Designing an antibody against the probable leucocin-A immunity protein

The target was the probable leucocin-A immunity protein of Leuconostoc gelidum. Its binding site was a mostly helical surface with an adjoining loop, mixing hydrophobic and charged side chains. All structures and outcomes here were computed predictions, untested by experiment.

Target sequence: MRKNNILLDDAKIYTNKLYLLLIDRKDDAGYGDICDVLFQVSKKLDSTKNVEALINRLVNYIRITASTNRIKFSKDEEAVIIELGVIGQKAGLNGQYMADFSDKSQFYSIFER

Starting antibody variable domains: VH: QVQLQESGPGLVKPSQTLSLTCSFSGFSFSTDVVQVGWIRQPSGKGLEWLAHINTLDKIYYNPSLKSRLTISKDTSKNQVSLKITSVTAADTAVYFCAHFGVPPLDIEYWGQGTLVTVSS VL: DIQMTQSTSSLSASVGDRVTITCRASQSINDILNWYQQKPGKAVKLLIYYADQLQSGVPSRFSGSGSGTDYTLTISSLQQEDFATYFCQQQGGTTYTFGQGTKLEIK

Computed backbone of the complex, before any changes:
């Protein structure tokens, strides 16, 4: 069984589900930034070399941004973020990314402005 | 493989309600995170988005038409339906059902379209 | 409310020509701009997403560019199968807006 296919499918499902849960609040402080990053991550999932590392960076960004903006996620939103966290924790020794997790620009490699 | 097919009345009289059904395969609201919706094209004119509905039961309407539109889904039948009330000749168009991408927010899969004519 | 304008409704060209089709937004958009090809009797086909990303299976002669309000679809060497109507489309998070289309006709 190829591990990446299972993780990739789950990563897409949960990333897209969280996007749909949050998009109606995209104009609220912090929510817009989280939606933008979810969008960029969803776009990159088919081409990334390391799904776990990308999702780990995503989850860390979400948690930091929510803390900074005092966002309290709903039960359904929190459940999805936790599932993404499970995927991201699998980044382990081979894939852990140590970038500045508050930096939104790490997700915008195709928008060079 | 994703497929969508529209079903509609062909001819509707002015002031009546236009009802459309989209049957799709290759994905499901029960197992996938998806959006399905409707776009129309009057003869020789551009495309106009009408509405879409997603796995989370969230519904979005074109603001200029919202008061006349109702979209719904039947998850067990893999169907999405659209109603347009109080139709006029301006509602004569080819109506497309489509799969609306969550990201990249494109419209990747389209049905072939069904012509609806509003004629007095 | 964002309007998308394709100023050229019809355009004639020969096989081998370089063709450009333009799309203008009524205000700056966040490059969530997509291009579609429509042929009679065929399903509408996505060509370009995010202004410049080529959809899988689309020939490399198609490319997109632009930012802000002005966007362009380019066919670098027109082929017989490329005559069709081309639409741009913008997405504002939850709503969708299309240009009126540009019909590409072969001379």
């Amino acid at each position: 069984m190829r591990k990446n296919n299972i993780l990739l499918d789950d990563a897409k499902i949960y990333t897209n589900k969280l996007y749909l849960l949050l998009i109606d609040r995209k104009d609220d402080a912090g929510y817009g930034d989280i939606c933008d990053v979810l969008f960029q991550v969803s776009k990159k999932l088919d081409s990334t070399k390391n799904v776990e590392a990308l999702i780990n960076r995503l989850v860390n960004y979400i948690r930091i941004t929510a803390s900074t903006n005092r966002i309290k996620f709903s039960k359904d939103e929190e459940a999805v973020i936790i599932e993404l966290g499970v995927i991201g924790q699998k980044a382990g020794l081979n894939g852990q990314y140590m970038a500045d997790f508050s930096d939104k620009s790490q997700f915008y490699s195709i928008f060079e402005r | 493989q994703v497929q969508l097919q529209e079903s509609g009345p062909g001819l509707v009289k002015p002031s009546q309600t236009l009802s459309l059904t989209c049957s799709f395969s290759g994905f499901s609201f029960s197992t996938d995170v998806v959006q399905v919706g409707w776009i129309r094209q009057p003869s020789g004119k551009g495309l106009e988005w009408l509405a879409h509905i997603n796995t989370l039961d969230k519904i979005y309407y074109n603001p200029s038409l919202k008061s006349r539109l109702t979209i719904s889904k039947d998850t067990s039948k893999n169907q999405v339906s659209l109603k347009i009330t109080s139709v006029t000749a301006a509602d004569t168009a080819v109506y497309f059902c489509a799969h609306f991408g969550v990201p990249p927010l494109d419209i990747e899969y389209w049905g072939q379209g069904t012509l609806v004519t509003v004629s007095s | 409310d964002i309007q998308m304008t394709q100023s050229t409704s019809s355009l004639s060209a020969s096989v081998g020509d370089r063709v450009t089709i333009t799309c203008r937004a009524s205000q700056s958009i966040n490059d969530i701009l997509n291009w579609y090809q429509q042929k009679p009797g065929k399903a509408v086909k996505l060509l370009i997403y995010y202004a410049d990303q080529l959809q899988s299976g689309v020939p490399s002669r198609f490319s997109g560019s632009g930012s802000g309000t002005d966007y362009t679809l380019t066919i670098s060497s027109l082929q017989q199968e490329d005559f069709a109507t081309y639409f741009c489309q913008q997405q504002g998070g939850t709503t969708y807006t299309f240009g009126q289309g540009t019909k590409l006709e072969i001379k």

Residues were numbered sequentially along each chain. Initially, heavy-chain Val33, Asn54, Leu56 and Val102 surrounded target Leu20, while heavy-chain Lys58 and Tyr60 engaged target Asp24. Both chains met target Phe39. Each step modified the parent sequence, the best design up to that point.

Step 1 introduced light-chain G93Y, after which the complex was predicted to be less stable. Glycine had only grazed target Ile23 and Lys26; tyrosine rested against both and hydrogen-bonded to target Asp36. However, heavy-chain Leu105 and light-chain Tyr50 lost their packing against target Phe39, suggesting that accommodating the ring cost more than it earned. Glycine was kept.

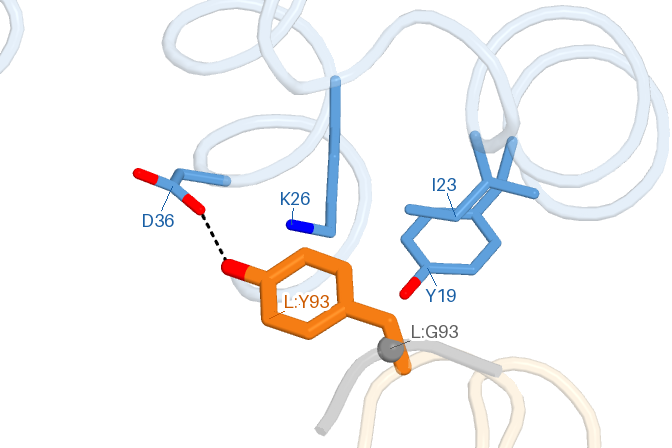
Light-chain G93Y, with the old residue in gray, the new one in orange, and target Tyr19, Ile23, Lys26 and Asp36 in blue. These views use one predicted model apiece and draw its polar contacts as dashes; the discussion ignores those that don't recur across predictions.

In step 2, heavy-chain L56D was predicted to strongly disfavor complex formation. Leucine had lain against target Lys17, Leu20 and Leu21, whereas the aspartate variant could not be placed reliably. Burying a charge against this largely nonpolar patch probably carried a heavy cost in lost hydration. The parent sequence stood.

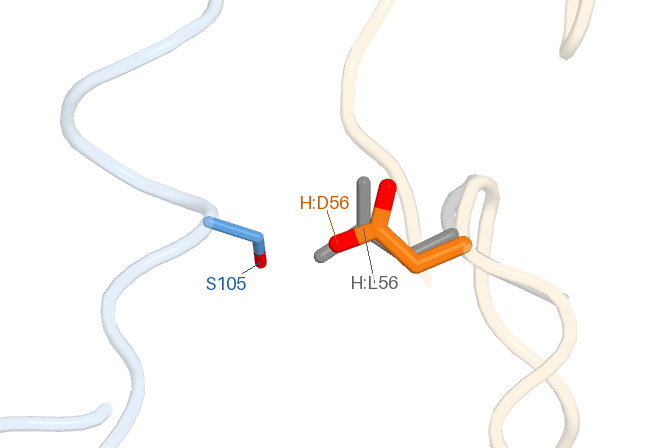
Heavy-chain L56D with target Ser105, the old binder superimposed on the new pose.

Step 3 combined heavy-chain Y60N with light-chain I32Y, and the computed binding outcome was a large loss against the parent sequence. Heavy-chain Tyr60 had packed against target Asp24 and hydrogen-bonded to it; the shorter asparagine found no lasting partner. Light-chain residue 32 left target Phe39 for packing against Lys26 and a hydrogen bond to Asp36. The antibody shifted, and heavy-chain Lys58 lost its hydrogen bonds to the target backbone. Neither substitution could be blamed alone, and both were dropped.

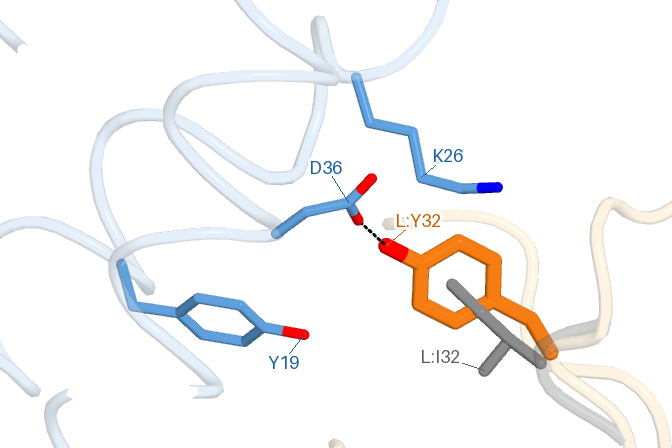
Light-chain I32Y with target Tyr19, Lys26 and Asp36, the old binder superimposed on the new pose.

Step 4, heavy-chain V33H, was likely a major setback. Valine had nestled among target Ile13, Asn16, Lys17 and Leu20, but histidine yielded no trustworthy arrangement of the complex. Its larger, more polar ring may not have fitted so close to the helix. Valine stayed.

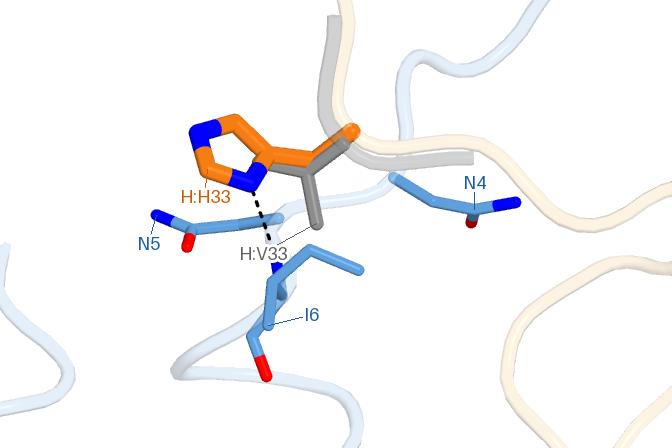
Heavy-chain V33H with target Asn4, Asn5 and Ile6, the old binder superimposed on the new pose.

When step 5 introduced heavy-chain K58V and P103N, much looser binding was predicted. Lysine had formed a salt bridge with target Asp24 and hydrogen bonds to the backbone of target Leu20 and Leu21, which valine's side chain cannot do. Proline had offered a nonpolar face to target Phe39 and Ser42. The variant's placement was uncertain, and either change could have been responsible. Both were discarded.

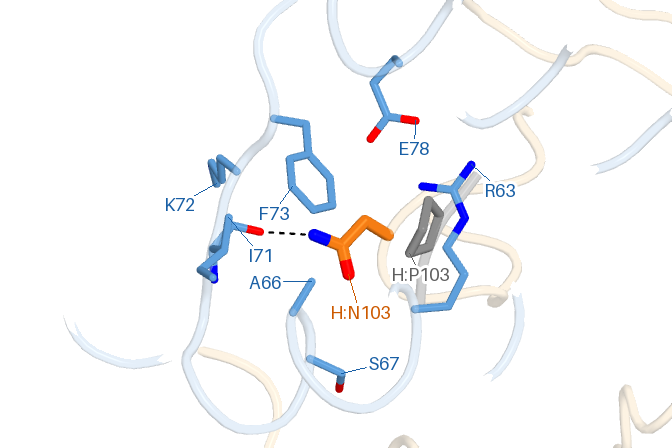
Heavy-chain P103N with target residues including Arg63, Ser67 and Phe73, the old binder superimposed on the new pose.

Following heavy-chain P103I in step 6, the modelled complex was slightly more stable. Isoleucine preserved proline's contacts with target Phe39 and Ser42 and also reached Tyr19. A branched hydrocarbon plausibly suited these aromatic neighbours by covering more of their surface. This variant became the parent sequence.

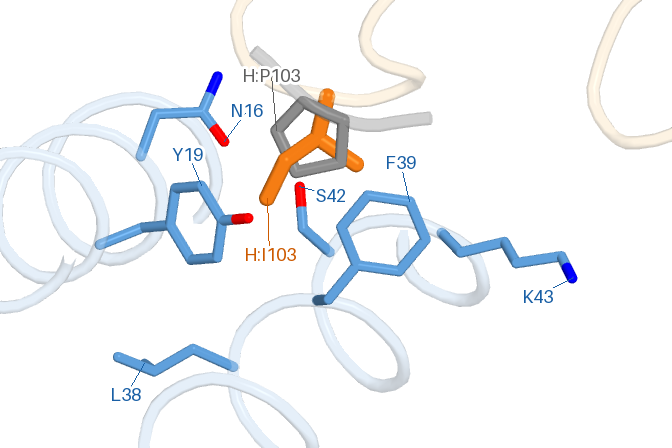
Heavy-chain P103I with target Asn16, Tyr19, Leu38, Phe39, Ser42 and Lys43.

In step 7, light-chain I32Y and G92Y were predicted to slightly favor complex formation. Tyr32 retained isoleucine's contact with target Phe39 and added a hydrogen bond to target Asp36. At position 92, packing against target Lys26 replaced glycine's backbone hydrogen bond to it. Tyrosine's combination of a flat ring and a hydroxyl may have suited this mixed surface, though the credit could not be divided. Both were carried forward.

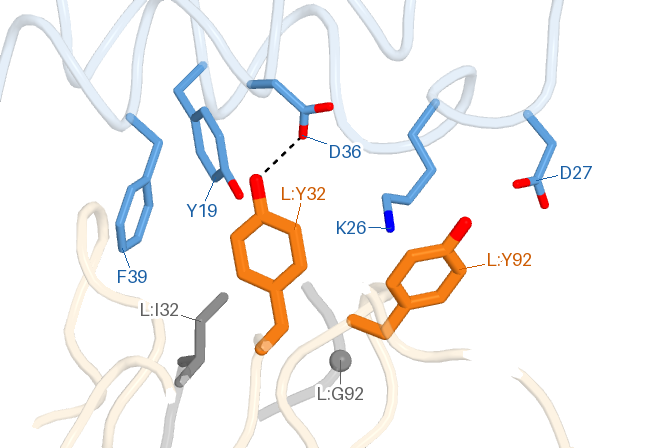
Light-chain I32Y and G92Y with target Tyr19, Lys26, Asp27, Asp36 and Phe39.

For light-chain T95S in step 8, the predicted binding outcome was a loss. Neither residue made sustained contact with the target, so any effect was presumably indirect. Heavy-chain Ile103 gained contacts, but heavy-chain Leu105 separated from target Tyr19, and light-chain Thr94 from target Ile23. Threonine was retained.

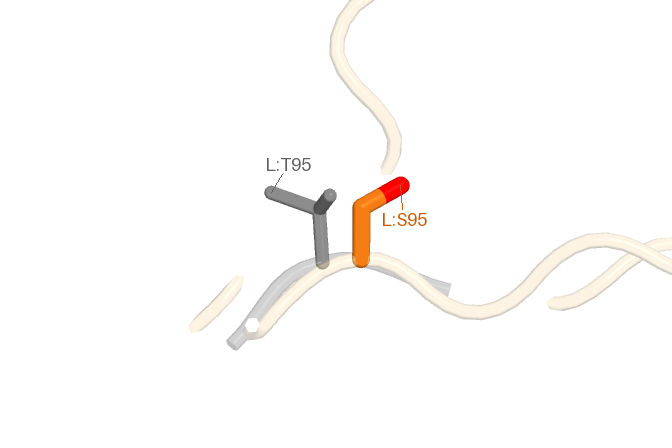
Light-chain T95S, with no target residue close enough to be drawn.

Step 9, light-chain Q91S, was likely a setback. Glutamine had only brushed target Phe39, while serine made a backbone hydrogen bond to target Lys26. Packing was redistributed elsewhere, with losses that included heavy-chain Ile103 against target Ser42 and heavy-chain Leu105 against target Tyr19. The new bond apparently did not compensate, and the substitution was dropped.

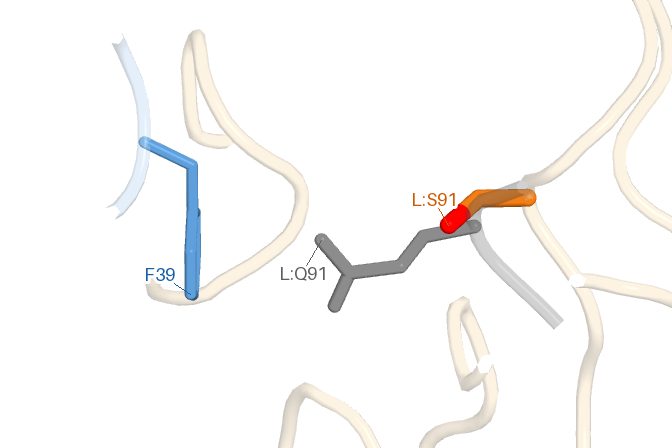
Light-chain Q91S with target Phe39.

Introducing light-chain G93S in step 10 gave slightly tighter predicted binding. Glycine had skimmed target Lys26, and serine had no persistent target contact, so the contacts did not explain the gain. Together with the earlier tyrosine result, it suggested room here for a small side chain only. Serine joined the parent sequence.

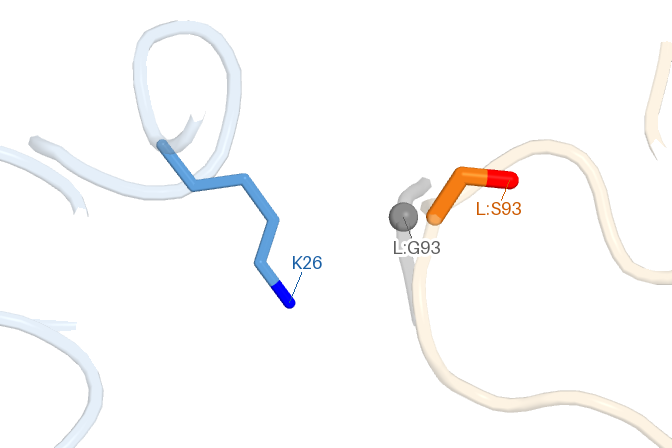
Light-chain G93S with target Lys26.

After heavy-chain Q35V in step 11, the complex was computed to be more stable. Both residues packed against target Leu20, but valine offered pure hydrocarbon in place of a polar amide, probably a better match for leucine. Heavy-chain Val33 and Leu105 also gained packing against target Ile13 and Ile23, respectively, while light-chain Tyr32 moved from target Asp36 and Phe39 to Lys26. Valine was carried forward.

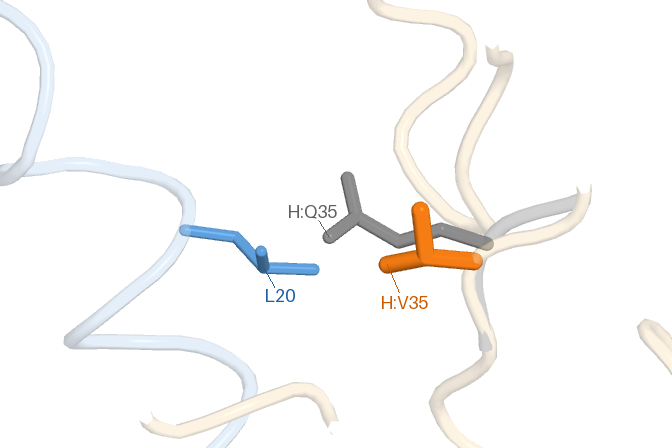
Heavy-chain Q35V with target Leu20.

In step 12, heavy-chain I103R and light-chain Y49W were expected to strongly disfavor complex formation. Isoleucine had fitted against target Asn16, Tyr19, Phe39 and Ser42, and the framework tyrosine had also met Phe39. No dependable binding geometry emerged afterwards. Arginine's charge, tryptophan's bulk or both may have disrupted this aromatic patch. Neither was kept.

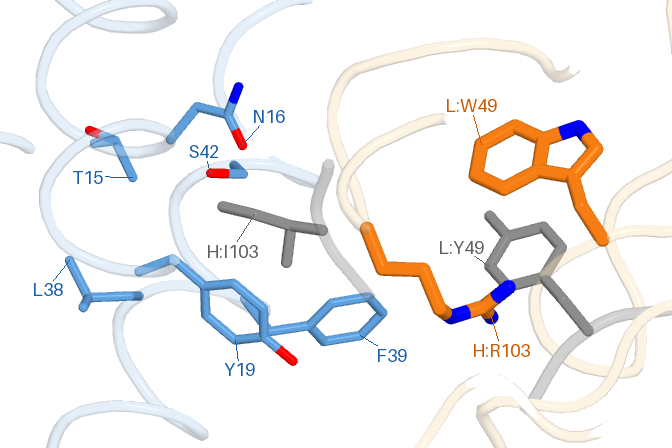
Heavy-chain I103R and light-chain Y49W with target Thr15, Asn16, Tyr19, Leu38, Phe39 and Ser42.

Step 13 paired heavy-chain L105Q with light-chain Q53N, and the modelled binding outcome was a large loss. Leucine had pressed against target Tyr19 and Ile23, whereas glutamine scarcely reached Leu20 and Ile23. Light-chain residue 53 stayed in marginal contact with target Lys43, and heavy-chain Val35 lost its packing against target Leu20. Reduced hydrophobic contact was a plausible cause, though neither substitution was tested alone. The parent sequence was unchanged.

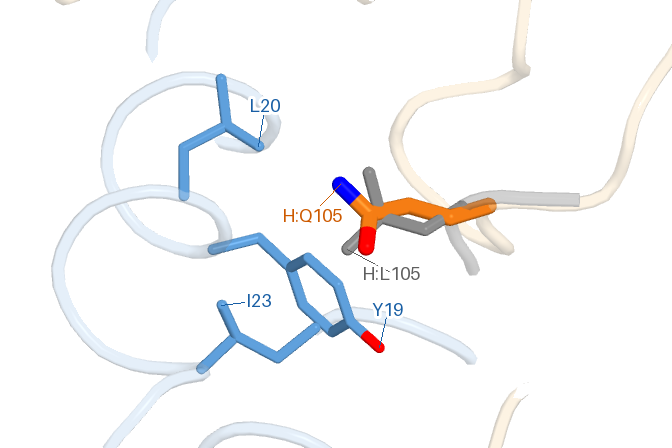
Heavy-chain L105Q with target Tyr19, Leu20 and Ile23.

Step 14, light-chain I29V with Q53N, was likely a slight improvement. Position 29 had no regular target contact before or after, but Asn53 turned a glancing contact with target Lys43 into a hydrogen bond. That bond may have helped, as might a subtle reshaping of the loop by valine. Both were kept, and the tolerance of Q53N here pointed toward heavy-chain L105Q as the problem in step 13.

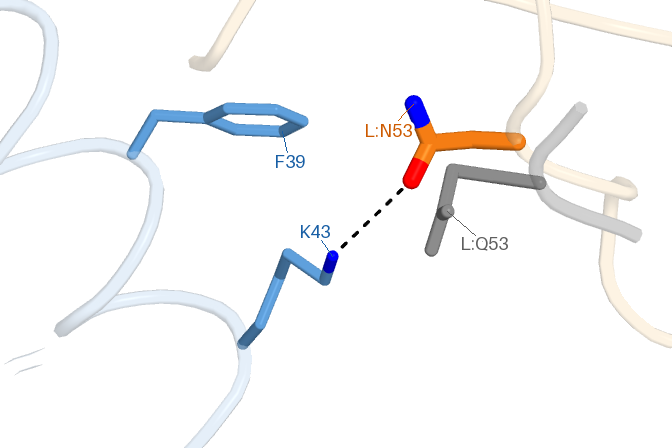
Light-chain Q53N with target Phe39 and Lys43.

With light-chain Y32E introduced in step 15, predicted binding held about steady. Glutamate replaced tyrosine's packing against target Lys26 with a salt bridge, while light-chain Tyr92 lost its packing there and its hydrogen bond to target Asp27. Gains and losses appeared to cancel, and tyrosine stayed.

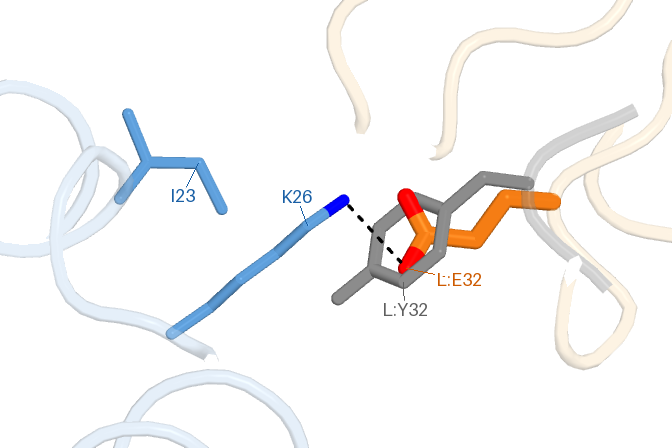
Light-chain Y32E with target Ile23 and Lys26.

The best design came from step 14 and was predicted to bind far better than the start, with a confidently modelled interface. It carried heavy-chain Q35V and P103I, and light-chain I29V, I32Y, Q53N, G92Y and G93S.

Final sequence: VH: QVQLQESGPGLVKPSQTLSLTCSFSGFSFSTDVVVVGWIRQPSGKGLEWLAHINTLDKIYYNPSLKSRLTISKDTSKNQVSLKITSVTAADTAVYFCAHFGVIPLDIEYWGQGTLVTVSS VL: DIQMTQSTSSLSASVGDRVTITCRASQSVNDYLNWYQQKPGKAVKLLIYYADNLQSGVPSRFSGSGSGTDYTLTISSLQQEDFATYFCQQQYSTTYTFGQGTKLEIK

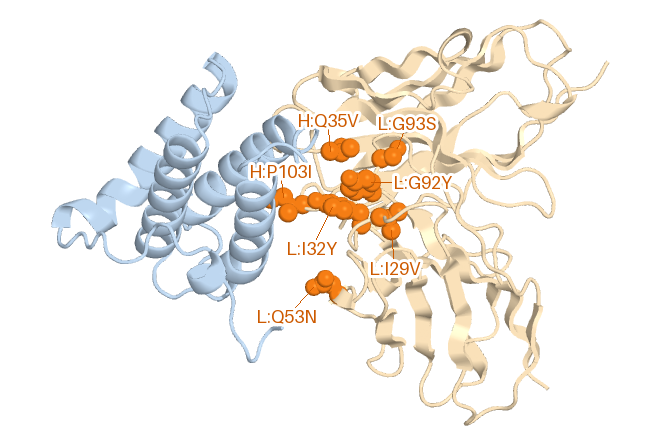
The whole final complex, with the target in pale blue, the binder in pale orange and side chains that differ from the start as orange spheres.

Overall, the predictions favored a hydrophobic centre: heavy-chain Val33, Val35, Leu56 and Val102 along the target helix bearing Leu20, and heavy-chain Ile103, Pro104 and Leu105 across target Tyr19, Ile23 and Phe39, with light-chain Tyr49 and Tyr50 also covering Phe39. Around it they favored polar partners, with heavy-chain Lys58 and Tyr60 at target Asp24, light-chain Asn53 at target Lys43, and light-chain Tyr92 at target Lys26 and Asp27. Light-chain position 32 accepted tyrosine or glutamate.

The predictions argued against charged or polar replacements in that centre, a large ring at heavy-chain 33 or light-chain 93, and trimming light-chain Gln91 or Thr95 to serine. An extra hydrogen bond at the edge did not reliably help, and preserving the central packing appeared to matter more.